# Designing a nanobody against a DUF302 domain protein

The starting design is a 121-residue nanobody (VHH) for which the modelling finds no reliable placement on its target, a DUF302 domain-containing protein from Actinomycetota. All structures and binding effects below are computed, not measured.

Target sequence: MEYSYRRVATNGFERIREAIEREVPLHGFAVAGVHDLQATLAAKGFPIQPLCIYELVLDSELSGQDGIALLTPCRLHVYVEEGEVWVGAIRPTLMALMFPEARIEVLASKVEERVVGLVDSAVA

Starting nanobody: QVQLQESGGGLVQAGGSLRLSCAASGRTSSLDFLGWFRQAPGKEREFVAAINVVLGTTNYADSVKGRFTISRDNAKNTVYLQMNSLKPEDTAVYYCAAVELLSSGDVEFYWGQGTQVTVSS

In silico complex, binder last:
Amino acid sequence: MEYSYRRVATNGFERIREAIEREVPLHGFAVAGVHDLQATLAAKGFPIQPLCIYELVLDSELSGQDGIALLTPCRLHVYVEEGEVWVGAIRPTLMALMFPEARIEVLASKVEERVVGLVDSAVA
Amino acid sequence: QVQLQESGGGLVQAGGSLRLSCAASGRTSSLDFLGWFRQAPGKEREFVAAINVVLGTTNYADSVKGRFTISRDNAKNTVYLQMNSLKPEDTAVYYCAAVELLSSGDVEFYWGQGTQVTVSS
């Protein structure tokens, strides 16, 4: 079982951030927050490779459904690992597995389709 | 709300190996990084290594790359630092550190009490 979905990008880190910001609304999300963790941690003496986290909320289609709070905000990670730029997220369907009494399998699958589409488009 | 307890420090000869452990307890589910800093006598505290607890990615100071390996046991909330090919300049107090990303976008650091590592020539 894979807990996350991630893809390697062929463009540089900043180009991928630009692509994500362009693609987010096209896949039914809005950006609620952006965290440049490399910069924040470097200021405190904690060096890491580039890492940026986008906190994504859903648009009106799914945002009002029961159980959505377990699936949002979605965190999308853009990061460097061994010289390659990656875009990834924890799979929303993992939440359905971890909270079976919430009965969110269908909702989580719909959210995951959007996350997968966003990741695939951002790295294309 | 996060407590960190280091262990595994001691005296070792140059070229030798040592493994440090750090057990995290308390409110650990919100942590984003676990790692190690060190402070030698008369020097400032410096970064050694860290692991991102979500992504599994690791970062190392240049001075330890290839010799030290950070790893984590998720089931035990424990991070390890395997230190190989030790040199006298690795002598320091080693501190476990934890980092939490706050909703404000700021970060909070938690520190252990430290464990002494002494490398004799």

Residues are numbered sequentially along each chain, not by an antibody scheme. Each mutant is made from, and compared with, the best design so far, called the parent sequence.

## 1. V107K

V107 lies in the binder's CDR3 and has no assignable contacts, since the starting pose is uncertain. The binder bearing V107K is predicted to engage the target less tightly than the parent sequence does. Its pose is also unresolved, so contacts cannot explain the cost of trading a small hydrophobic side chain for a long, charged one. Valine stays.

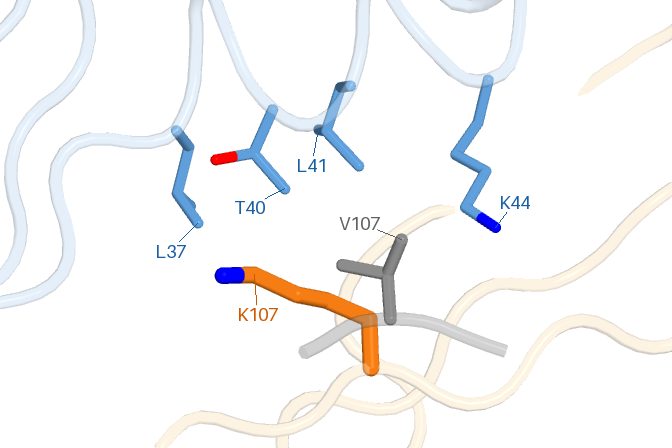
V107K is shown with the old side chain in gray, the new one in orange, and target residues L37, T40, L41 and K44 in blue. Throughout, dashed lines are the polar contacts of just the one model drawn; the discussion ignores those that don't recur across predictions.

## 2. L55W

L55, in the binder's CDR2, likewise has no dependable partners. With L55W, predicted binding improves greatly over the parent sequence. The nanobody now takes a defined pose, with W55 lying against the target's strand residues S4, R6, H77, Y79, G88 and A89 and hydrogen-bonding to H77. The broad indole probably anchors the binder by covering surface left open by the small glycine and alanine, while offering a polar NH that leucine lacks. L55W is carried forward.

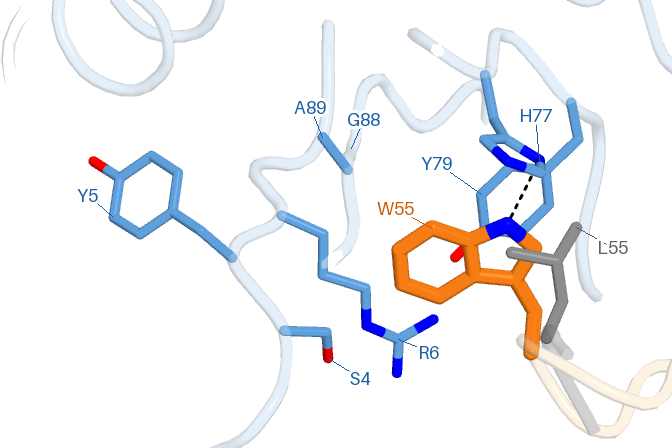
L55W is shown with target residues S4, Y5, R6, H77, Y79, G88 and A89.

## 3. L34F

The binder's L34, in CDR1, makes no consistent contact with the target. Against the target, the L34F variant is predicted to perform better than the parent sequence. F34 only grazes the target's F46, which hardly accounts for the gain. The larger ring may instead firm up the nanobody's own packing beneath its loops. L34F joins L55W in the parent sequence.

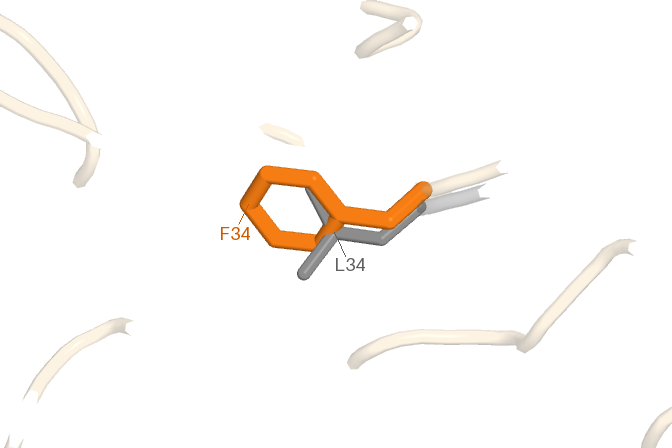
L34F is shown with no target residue near enough to be drawn.

## 4. S104R

S104 is a CDR3 residue with no lasting partner on the target. The binder bearing S104R is expected to engage the target far less tightly than the parent sequence does. R104 finds no partner either, although the binder's F33 gains contact with target L37, and its F37 with target G45. These contacts do not explain the loss; a bulky cation may disturb the shape of the loop. Serine is retained.

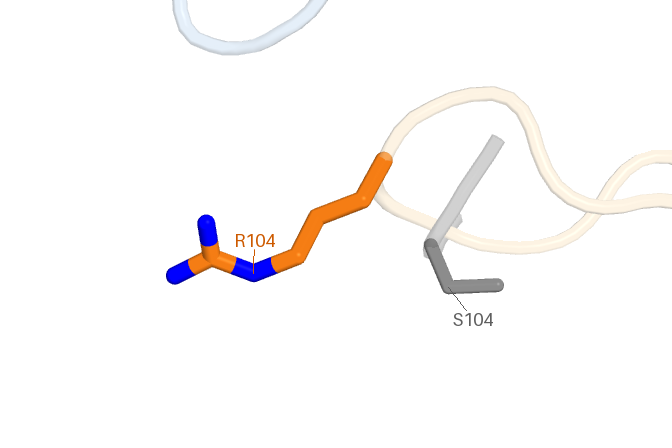
S104R is shown, with no target residue within drawing range.

## 5. A50Y

The binder's A50, in CDR2, rests against F46 in a target loop. With A50Y, predicted binding deteriorates sharply versus the parent sequence. Y50 reaches target F46, P47 and I48 and hydrogen-bonds to the Q49 backbone, but the binder's N59 loses its hydrogen bond to the P47 backbone. The ring probably crowds a loop that already fits closely, outweighing the added contacts. The mutation is dropped.

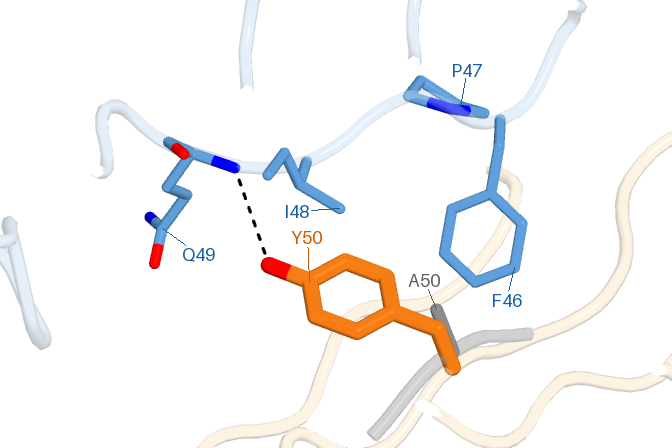
A50Y is shown beside target residues F46, P47, I48 and Q49.

## 6. V107D

In the current parent sequence, the binder's V107 sits against T40, L41 and K44 on a target helix. The V107D variant is predicted to perform far worse than the parent sequence. The complex no longer has a well-defined pose. Although target K44 could in principle pair with aspartate, this patch seems to need a nonpolar partner, which also fits the earlier result with lysine. Valine stays.

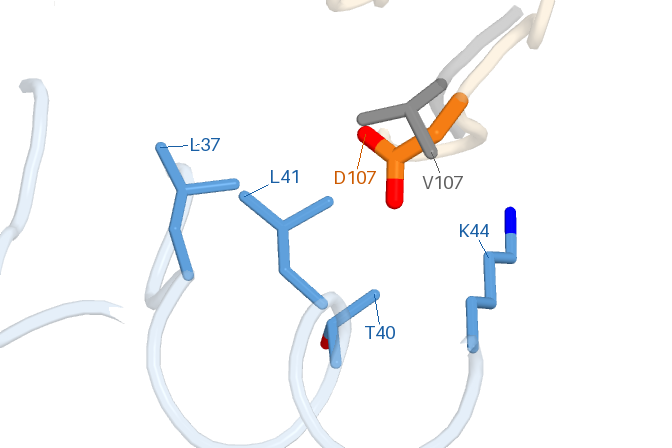
V107D is shown with target residues L37, T40, L41 and K44.

## 7. G105L

G105, in the binder's CDR3, only brushes target H35 and T40. The binder bearing G105L is predicted to engage the target much less tightly than the parent sequence does. L105 leans on H35, and the binder's F37 picks up target G45, so lost packing is not the obvious cause. The loop may need a backbone turn that glycine allows and leucine resists. Glycine is kept.

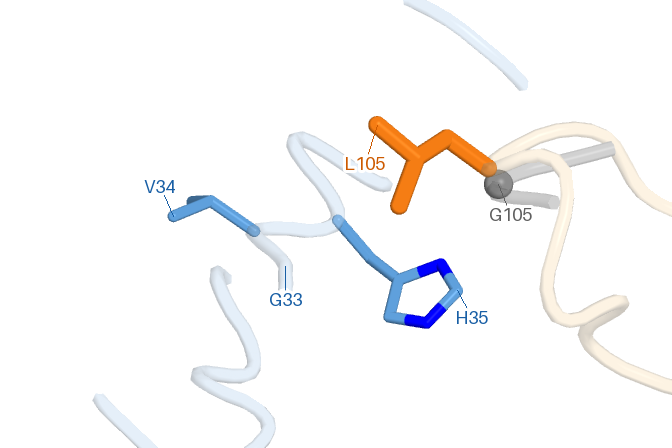
G105L is shown near target residues G33, V34 and H35.

## 8. W55I

The binder's W55 covers target S4, R6, H77, Y79, G88 and A89, with a hydrogen bond to H77. With W55I, computed binding falls steeply versus the parent sequence. I55 reaches only H77 and Y79, and its side chain cannot hydrogen-bond. Since leucine also fares much worse here, hydrophobicity alone appears insufficient, and the site probably rewards the indole's breadth and polar NH. Tryptophan remains.

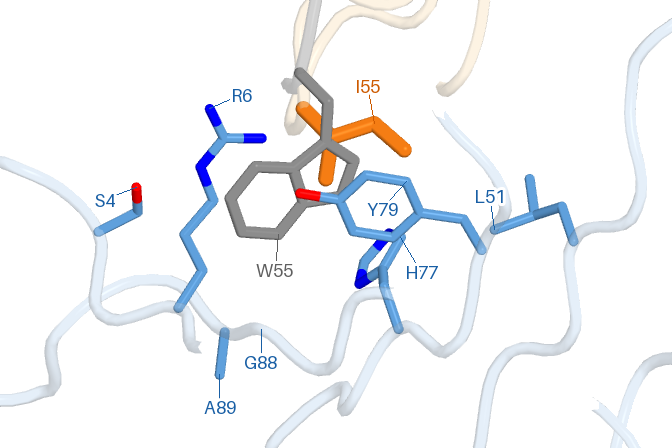
W55I is shown with target residues S4, R6, L51, H77, Y79, G88 and A89.

## 9. F33E

The binder's F33, in CDR1, nestles among the target's hydrophobic L41, F46, I48 and L51. The F33E variant is predicted to perform better than the parent sequence. E33 still touches F46 and I48 but forms no salt bridge. Elsewhere, the binder's T57 moves from target Y79 to Q49, its N59 gains a hydrogen bond to Q49, and its V99 meets target L41. A charge is an unexpected fit here, so the benefit may come from the neighbours settling once the ring is gone. F33E is carried forward.

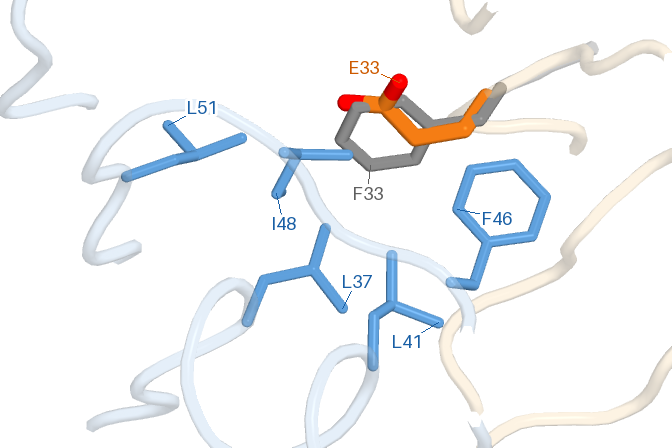
F33E is shown among target residues L37, L41, F46, I48 and L51.

## 10. F109Y

F109, in the binder's CDR3, contacts target L41, K44 and F46. The binder bearing F109Y is predicted to engage the target about as tightly as the parent sequence does. Y109 keeps L41 and K44 but not F46, while the binder's A50 loses target F46 and its V107 loses target K44. Either ring seems able to cover the helix, and the hydroxyl finds no hydrogen-bond partner on the target. With no clear gain, phenylalanine stays.

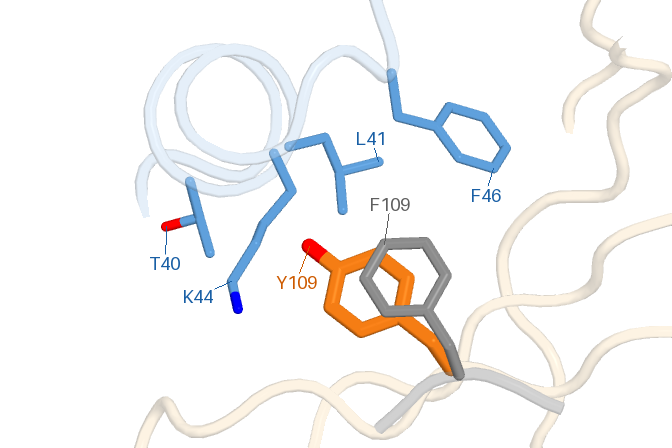
F109Y is shown with target residues T40, L41, K44 and F46.

## 11. A50V

The binder's A50 still rests on target F46. With A50V, predicted binding deteriorates versus the parent sequence. V50 touches both F46 and I48, but the binder's N59 loses its packing against I48, and its T57 slips from target Q49 back to Y79. As with tyrosine, extra bulk appears to disturb how CDR2 meets the target loop. Alanine is retained.

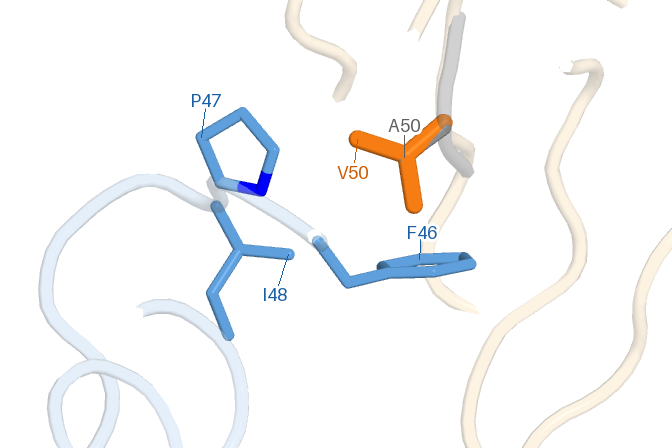
A50V is shown beside target residues F46, P47 and I48.

## 12. W55I

This mutation returns in a parent sequence that now includes F33E, where W55 keeps the same strand contacts and its hydrogen bond to target H77. The W55I variant is predicted to perform far worse than the parent sequence. I55 again reaches only H77 and Y79. The binder's D32 gives up a salt bridge with target R75 for contact with L37 and a hydrogen bond to H77, and its V54 also moves against H77. The binder's T57 and L101 lose their packing on target Q49 and L37, respectively. Tryptophan seems to hold the wider interface in register, and it stays.

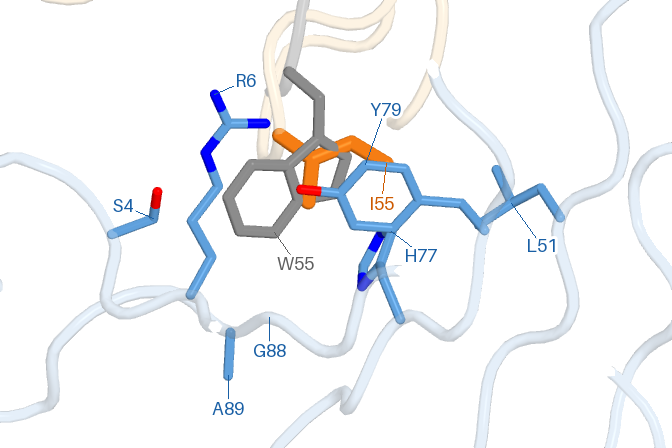
W55I in the F33E background is shown with target residues S4, R6, L51, H77, Y79, G88 and A89.

## 13. T57I

The binder's T57, in CDR2, lies against target Q49. The binder bearing T57I is expected to engage the target less tightly than the parent sequence does. I57 contacts target Y79 and E81 instead, and the backbone hydrogen bond from the binder's L101 to target R75 disappears. The larger, nonpolar side chain may suit this partly polar edge less well and nudge the whole binder. Threonine is kept.

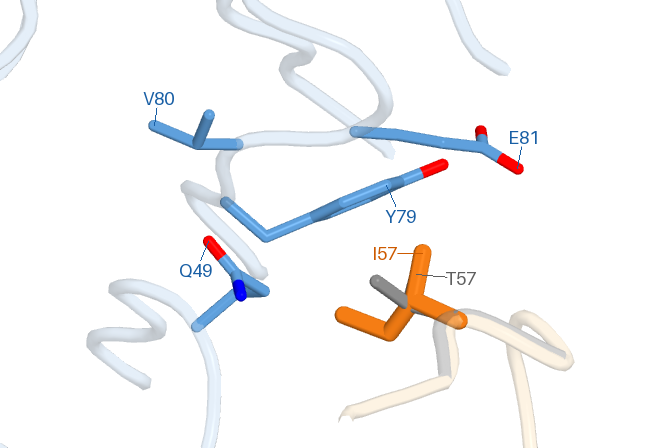
T57I is shown with target residues Q49, Y79, V80 and E81.

## 14. G35W

The binder's G35, in CDR1, makes only glancing contact with target F46. With G35W, predicted binding deteriorates severely versus the parent sequence. No reliable pose remains, so new contacts cannot be assigned. The absence of a side chain probably leaves room for F46, and tryptophan would block that space. Glycine stays.

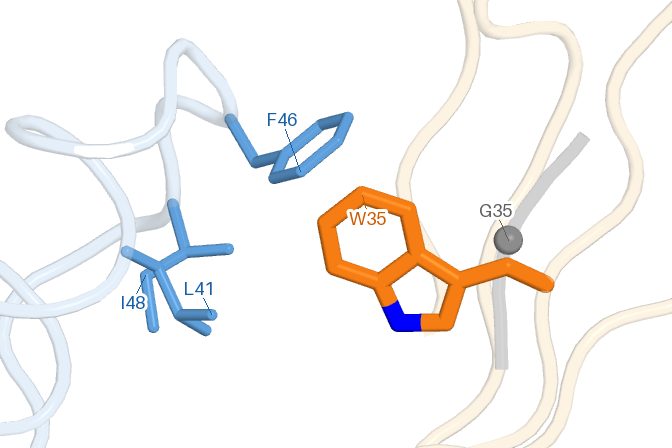
G35W is shown with target residues L41, F46 and I48.

## 15. L101I

L101, in the binder's CDR3, sits against target H35 and L37, and its backbone hydrogen-bonds to target R75. The L101I variant is predicted to perform worse than the parent sequence. I101 preserves these interactions, but the binder's V107 loses contact with target L41. Branching closer to the backbone may shift CDR3 on the helix. Leucine is retained.

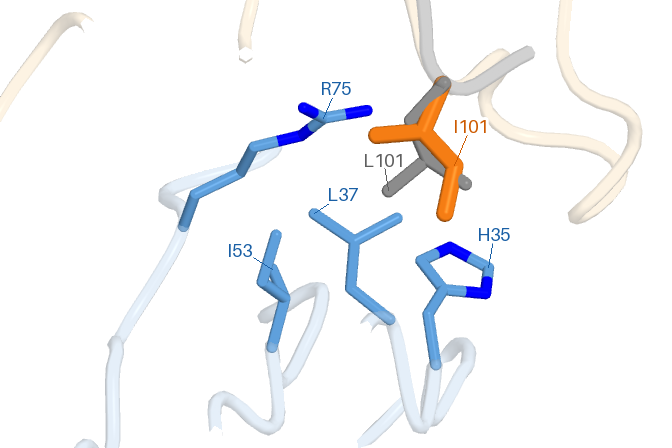
L101I is shown with target residues H35, L37, I53 and R75.

## The best design and what the target favors

The best design carries F33E/L34F/L55W. It has a well-defined modelled interface and is predicted to bind far better than the starting nanobody.

Final sequence: QVQLQESGGGLVQAGGSLRLSCAASGRTSSLDEFGWFRQAPGKEREFVAAINVVWGTTNYADSVKGRFTISRDNAKNTVYLQMNSLKPEDTAVYYCAAVELLSSGDVEFYWGQGTQVTVSS

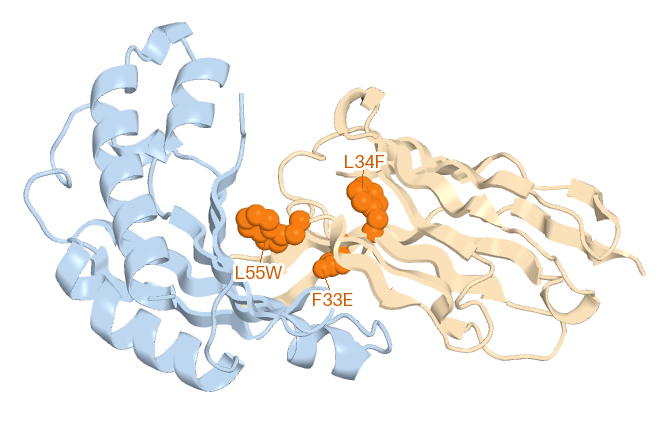
The final complex is shown with the target in pale blue, the binder in pale orange, and the side chains that differ from the start as orange spheres.

On the target's strands, the predictions favor tryptophan at binder position 55, spread from S4 and R6 across H77, Y79, G88 and A89. Beside it, the binder's V54 meets target I90, and its D32 pairs with target R75.

Along the target helix from L37 to K44, they favor nonpolar CDR3 side chains: V99, L101, V107, and phenylalanine or tyrosine at 109.

Around the target loop from G45 to Q49, they favor little bulk at binder positions 35 and 50, with polar T57 and N59 alongside and the framework's F37 and F47 resting on the loop. Glutamate is preferred to phenylalanine at binder position 33, and phenylalanine to leucine at 34, both perhaps acting indirectly.

The predictions argue against an aliphatic residue at binder position 55, charge at 107, larger side chains at 35 and 50, isoleucine at 57 or 101, arginine at 104 and leucine at 105. Added contacts often accompany weaker predicted binding here, so a mutation is best judged by its effect on the whole interface.